Researcher: What surface does this nanobody cover on its target, the ATP-dependent Clp protease proteolytic subunit?

Modeller: It lies across several strands and the loops beside them, near the target's C-terminus, where hydrophobic side chains sit among charged ones. The structures are computed, and every effect I describe is a prediction rather than a measurement.

Researcher: The target sequence is MSFVPMVIEQTNLGERSYDIYSRLLKDRIIMLNSEVTDESASTVIAQLLFLESQFPDKDINFYINSPGGSITAGMAIYDTMQYIKPDVSTICVGLAASMGSFLLSSGAKGKRFALPNSEILIHQPSVYGGFKGQATDIKIHTDWLLKTKDKLTKIYSNNTGQSIEKLESDMERDFFMSAEESKNYGLIDEILIR

The starting nanobody is QVQLVESGGGLVQAGGSLRLSCAVSGRTLGIIMAGWFRQAPGKEREFVAGITWSGSVTYVADSAKGRFTISRDNAKNSVYLQMDSLKPEDTALYYCAALEYKLGFKPDNSGDYTYWGQGTQVTVSS

In silico complex, binder last:
Amino acid sequence: MSFVPMVIEQTNLGERSYDIYSRLLKDRIIMLNSEVTDESASTVIAQLLFLESQFPDKDINFYINSPGGSITAGMAIYDTMQYIKPDVSTICVGLAASMGSFLLSSGAKGKRFALPNSEILIHQPSVYGGFKGQATDIKIHTDWLLKTKDKLTKIYSNNTGQSIEKLESDMERDFFMSAEESKNYGLIDEILIR
Amino acid sequence: QVQLVESGGGLVQAGGSLRLSCAVSGRTLGIIMAGWFRQAPGKEREFVAGITWSGSVTYVADSAKGRFTISRDNAKNSVYLQMDSLKPEDTALYYCAALEYKLGFKPDNSGDYTYWGQGTQVTVSS
């Protein structure tokens, strides 16, 4: 993003200027508007920890518009969401795919939302470009991928109430859902309409 | 524009049961939760139970846990509170309420609920 808009807030001590994301963070809003990477995850985690330190009893609002990305980066966000004291409410805007939908479904129960035209996608983990190395190295990475698949599927099962068997079947390939379908599936709790 | 009408209150002996109903009418677009609150004479209004508009998640106050069950019927656009093993301390005016989404809402905070019914009296005799 080459431009971050600035906003001005009138306070009893005069005008204060913020970039838009810093101003939203003041309201306990975190935005994930990109691929899940080590860099984007580090930024989200830092904001989660900061908001906990400010007010450990107030909800955090985590907006997600993401195609997913790195599984380990996504798991770091997930673990932090579960670790900190505040409830993390998740809101899908646009797309929550792969690790994006994983994080969406991992919000606090009753506080997982989507806007009406959101698209939600689940699928099994994959590796773009394959594994390289000696046969032993390839087996080590494949074993890790399969264990990771089982772990993600188990968490999805807990989040949605769907059986492991159904999730394995649905996640075999890209499984696209509308906001309404994802609510019925158990990935979100409500669709936000005004 | 949302109207809530409670019914099903009355007098019941301790250990008995009642089922409260809340009929919800009007524009329900944007409602994400319904809840039951109660207020005994001289006491502050307190949370009893809440349910997501979809019916998927319920919340029950510690004082009511194991005894009260909240449910919702989408076809009738109604919210129910099944009250079992009633005690004299359950005597109160019971309100149905609906919550429009707002940043930082809490299911058990009466101040976050947007629409309120008139209440139905529940009296539990010893």

Numbering runs sequentially along each chain, with no antibody scheme. How does the binder sit at first?

Modeller: In CDR1, L29 rests on target I193, and I32 on target F113 and E190. In CDR2, S54 makes a backbone hydrogen bond to target E190. In CDR3, Y101 lies against target F113 and L192, L103 against target I29 and N61, and F105 against target F113. Each variant is made from, and compared with, the best design so far, which we call the reference.

Researcher: Does Y101T, in CDR3, favour binding or disfavour it?

Modeller: It strongly disfavours it in the prediction. The tyrosine ring covers target F113 and L192, whereas with threonine the binder has no reliable placement. A short, branched side chain probably cannot span that hydrophobic patch. The reference keeps Y101.

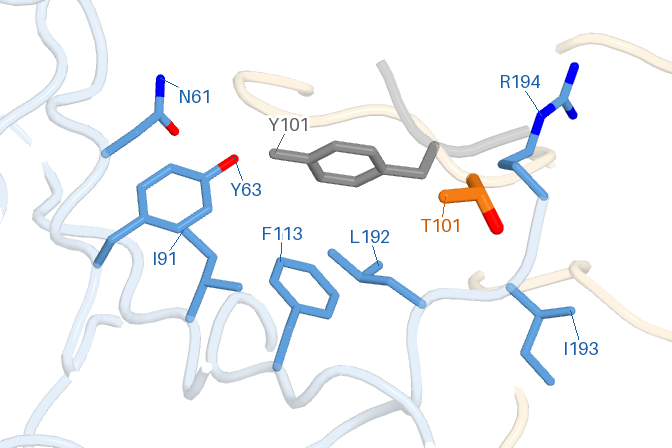
Y101T is shown near target F113 and L192, with the old side chain gray, the new one orange and target residues blue. These views use one predicted model apiece and draw its polar contacts as dashes; the discussion ignores those that don't recur across predictions.

Researcher: Does K106R, also in CDR3, leave binding intact?

Modeller: Yes, and predicted binding improves. The lysine only grazes target D57, and the arginine has no lasting contact with the target, so the contacts do not explain the gain. K106R enters the reference.

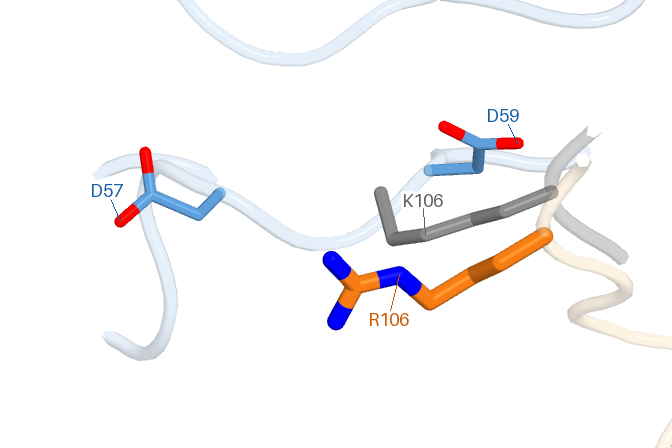
K106R is shown with target D57 and D59.

Researcher: Would swapping the reference for the S54H variant, in CDR2, improve our hit?

Modeller: No, it looks like a lateral change in the model. In this reference the serine only brushes target D189 and E190. Histidine lies against E190 and makes a backbone hydrogen bond to it, but this brings no clear benefit, and S54 stays.

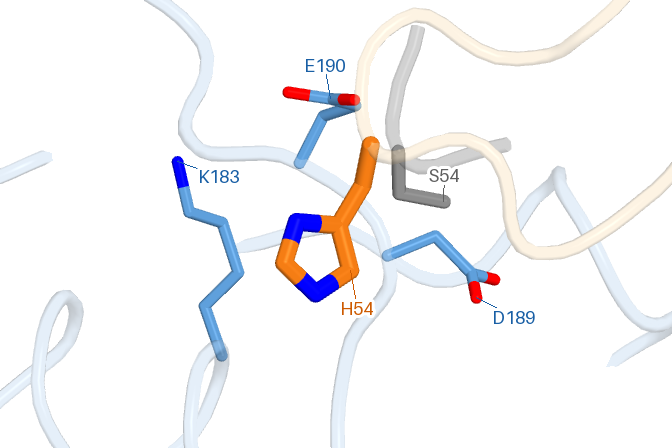
S54H is shown with target K183, D189 and E190.

Researcher: Does Y101F+L103F+F105M, all in CDR3, favour binding or disfavour it?

Modeller: The combination is predicted to disfavour it heavily. In the reference, Y101 covers target F113 and L192, L103 meets target I29 and N61, and F105 now leans on target K111. The variant cannot be placed with confidence. All three replacements are hydrophobic, so shape may matter here, but no single mutation can be blamed. None is kept.

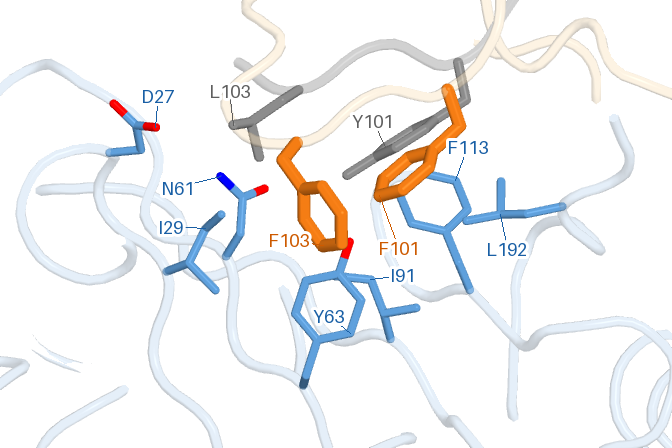
Y101F and L103F are shown with target residues including I29, N61, F113 and L192.

Researcher: Does Y59H, in CDR2, leave binding intact?

Modeller: No, it severely impairs predicted binding. The binder's tyrosine makes only glancing contact with target K111, and histidine holds no steady contact. So small a difference hardly accounts for the loss. Y59 stays.

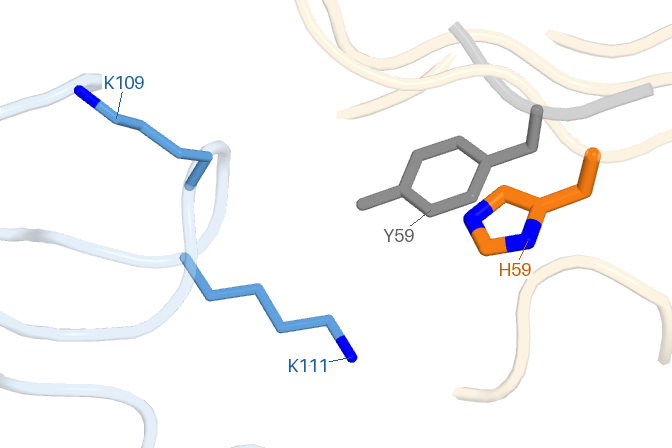
Y59H is shown with target K109 and K111.

Researcher: Would the G104M variant, in CDR3, be an improvement on the reference?

Modeller: No, the model makes it a major setback. The glycine has no stable target contact, yet methionine leaves the binder's position uncertain. Glycine takes little room and permits unusual backbone angles, which may let the loop present its neighbours L103 and F105. We keep G104.

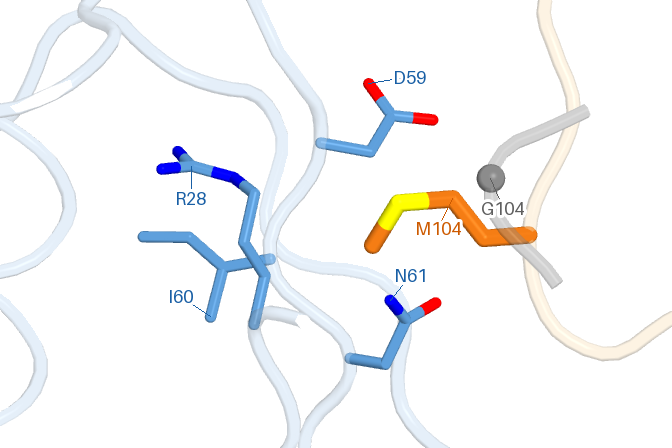
G104M is shown laid onto the reference pose, near target R28, D59, I60 and N61.

Researcher: Does V57L, in CDR2, favour binding or disfavour it?

Modeller: It sharply disfavours computed binding. The binder's valine rests against target K109, and with leucine no dependable pose emerges. Leucine is longer and branches farther from the backbone, a shape that may fit this target loop poorly. The reference is unchanged.

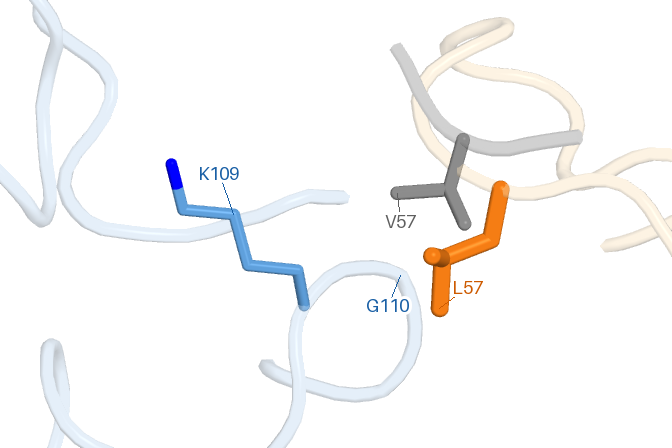
V57L is shown with target K109 and G110.

Researcher: Does W53H, in the same loop, leave binding intact?

Modeller: No, it is predicted to impair binding. Tryptophan lies against target E190, and histidine keeps that contact while adding a backbone hydrogen bond. Binder V57 also reaches target G110, and binder Y59 bonds to the backbone of target K109, while binder T52 loses target G110. The larger ring may support CDR2 better, though the contacts leave the cause unclear. W53 stays.

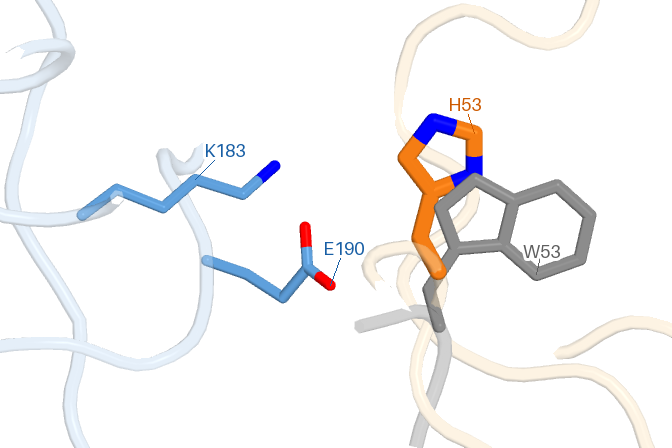
W53H is shown with target K183 and E190.

Researcher: Would replacing the reference with the F105L variant, in CDR3, improve our hit?

Modeller: No, expect a large setback. Phenylalanine lies against target K111, and the leucine variant has no trustworthy placement. A flat ring may cover the lysine's hydrocarbon stem, or brace CDR3, in a way leucine cannot. F105 is retained.

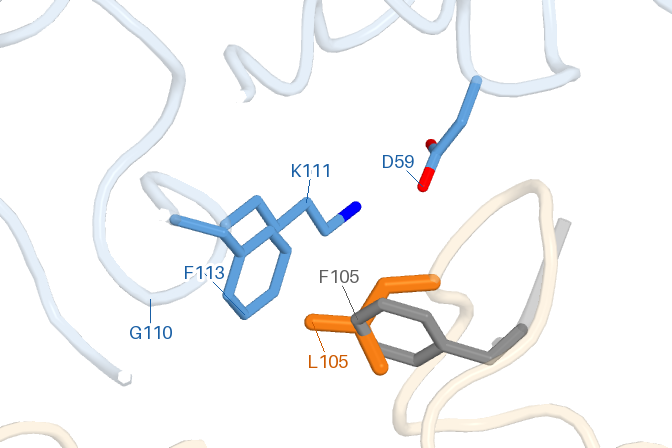
F105L is shown with target D59, G110, K111 and F113.

Researcher: Does V57Y, in CDR2, favour binding or disfavour it?

Modeller: It strongly favours predicted binding. Valine contacts target K109, while tyrosine covers both K109 and G110. The rest of CDR2 also engages more: W53 gains a backbone hydrogen bond to target E190, and S54 bonds to E190 and the backbone of target D189. Since leucine fares badly here, size alone seems insufficient. A flat ring probably suits the lysine stem and the exposed glycine backbone. V57Y joins K106R in the reference.

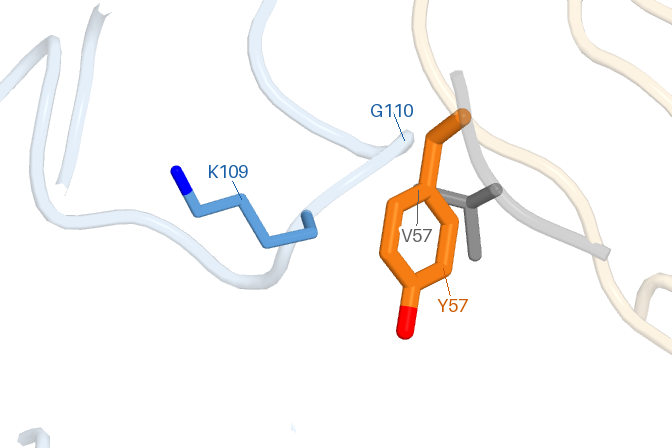
V57Y is shown with target K109 and G110.

Researcher: Does L29S+G30S+S54H, spanning CDR1 and CDR2, leave binding intact?

Modeller: Yes, and it improves binding in the model. Binder L29 rests on target I193 and G30 grazes it, whereas both serines only graze it. Binder R27 gains a hydrogen bond to the backbone of target R194. At position 54, histidine gives up serine's bond to target D189 and keeps the bonds to target E190. It also hydrogen-bonds to target K183 and lies against both K183 and E190.

Histidine can both donate and accept hydrogen bonds, which plausibly suits this oppositely charged pair. But S54H alone makes little difference in the earlier reference, so the credit cannot be assigned to one mutation. All three are carried forward.

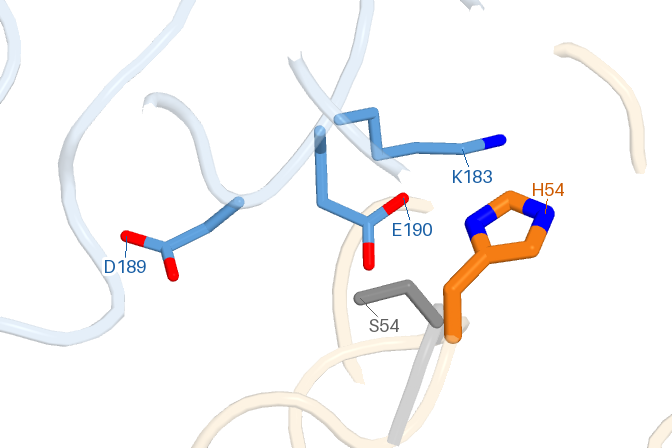
S54H, one of this variant's mutations, is shown with target K183, D189 and E190.

Researcher: Would moving to the Y57S variant, in CDR2, improve our hit?

Modeller: No, it is a large predicted setback. The tyrosine covers target K109 and G110, and with serine the binder no longer settles convincingly. Serine keeps a hydroxyl but has little surface to offer, which supports the idea that the ring matters. Y57 stays.

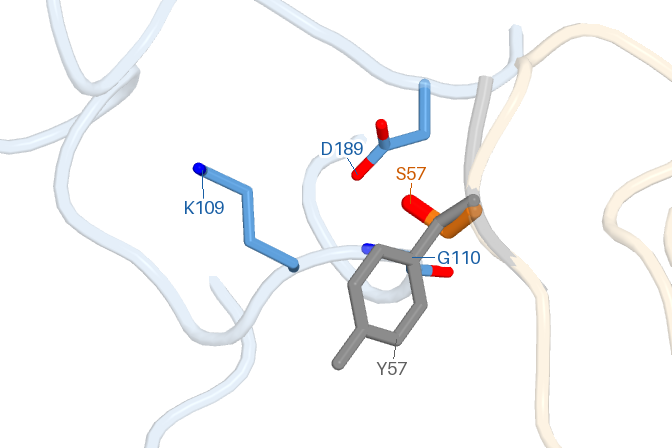
Y57S is shown laid onto the reference pose, near target K109, G110 and D189.

Researcher: Does H54K, in CDR2, favour binding or disfavour it?

Modeller: It greatly disfavours modelled binding. Histidine engages target K183 and E190, but lysine finds no steady partner and the binder shifts. Binder T52 loses target G110, W53 loses its bond to target E190, and S56 loses its bond to target D189. Lysine might seem a good match for E190, but its length and its positive charge near K183 may make it less suitable than serine or histidine. H54 stays.

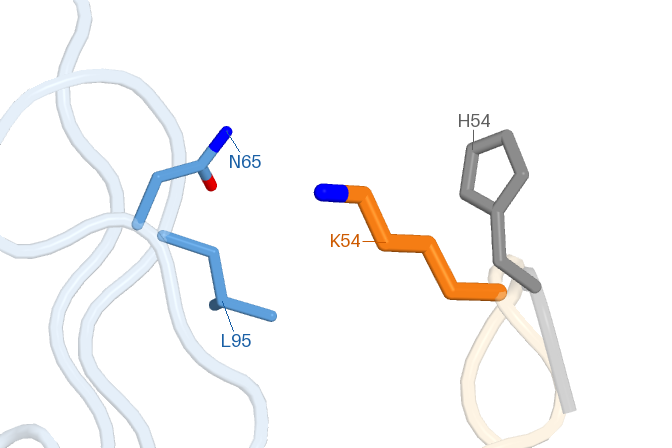
H54K is shown with the old binder laid onto the new pose, near target N65 and L95.

Researcher: Does Y59N, also in CDR2, leave binding intact?

Modeller: No, predicted binding weakens. In this reference the tyrosine hydrogen-bonds to the backbone of target K109, while asparagine makes no lasting contact and is probably too short. Histidine also does poorly here before that bond is present, so the tyrosine may have a wider role. Y59 remains.

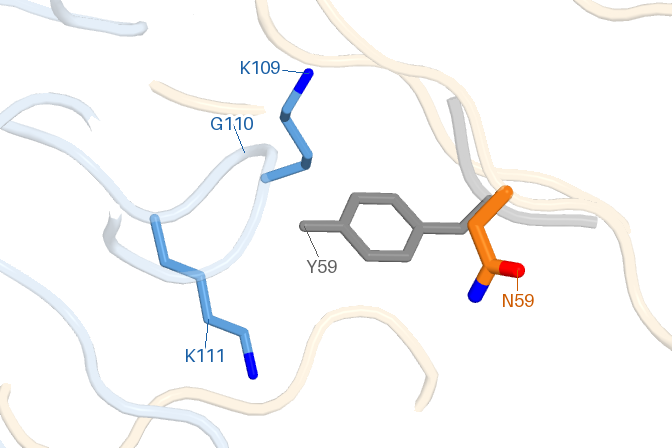
Y59N is shown with target K109, G110 and K111.

Researcher: Would trading the reference for the Y101H variant, in CDR3, improve our hit?

Modeller: No, the computed setback is large. Histidine still lies against target F113 and L192, and the binder even adds contacts, Y57 with target D189 and F105 with target K111. The contacts therefore do not explain the drop. Taken with Y101T, it suggests that this patch prefers a larger, more hydrophobic ring. We keep Y101.

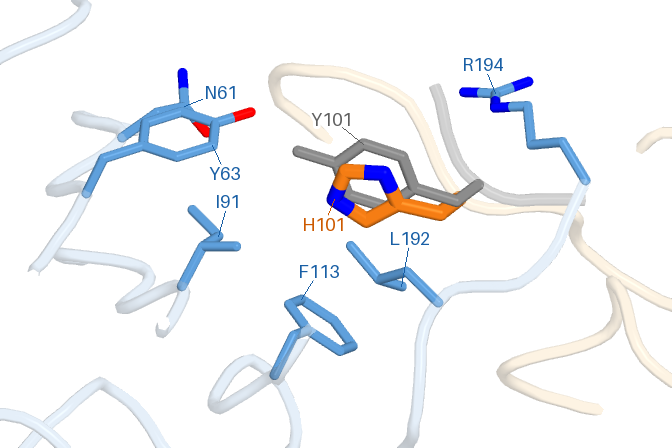
Y101H is shown with target residues including Y63, F113 and L192.

Researcher: Does I32R, in CDR1, favour binding or disfavour it?

Modeller: The prediction disfavours it strongly. Isoleucine sits against target F113 and E190, and arginine leaves the complex without a credible pose. Although E190 offers an opposite charge, a long, charged side chain probably fits badly beside F113. I32 stays.

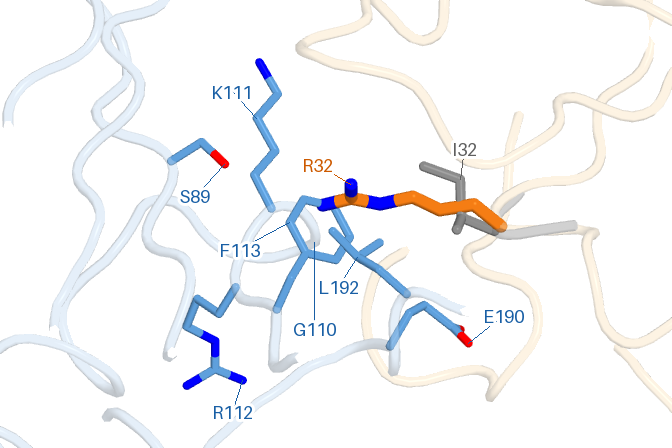
I32R is shown laid onto the reference pose, near target residues including F113, E190 and L192.

Researcher: Which design comes out best overall?

Modeller: The one carrying L29S+G30S+S54H+V57Y+K106R. Its predicted binding is far better than the starting nanobody's, and its interface is modelled with confidence. Its sequence is QVQLVESGGGLVQAGGSLRLSCAVSGRTSSIIMAGWFRQAPGKEREFVAGITWHGSYTYVADSAKGRFTISRDNAKNSVYLQMDSLKPEDTALYYCAALEYKLGFRPDNSGDYTYWGQGTQVTVSS

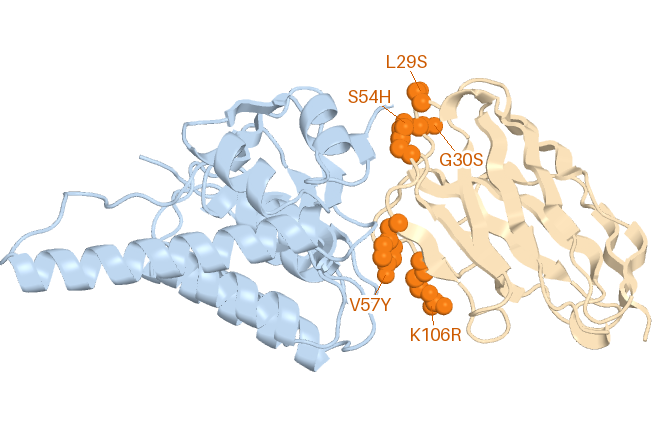
The whole final complex is shown with the target pale blue, the binder pale orange and the side chains that differ from the start as orange spheres.

Researcher: What does this target want from a binder?

Modeller: The predictions favour hydrophobic cover on the strands, with binder Y101 over target F113 and L192, and I32 and F105 also against F113. Binder L103 meets target I29 and N61, though it is never changed alone. Along the target's K109 and G110 loop they favour tyrosines, with Y57 lying against it and Y59 bonding to its backbone. At the charged edge, formed by target K183, D189 and E190, they favour uncharged hydrogen-bonding partners such as binder H54 and S56, with W53 alongside. Binder R106 is favoured too, for reasons the contacts do not reveal.

The predictions argue against smaller replacements for the binder's aromatics at 53, 57, 59, 101 and 105, against leucine at 57, and against methionine in place of G104. They also disfavour long, positively charged side chains at 32 and 54, even with the target's acidic E190 nearby.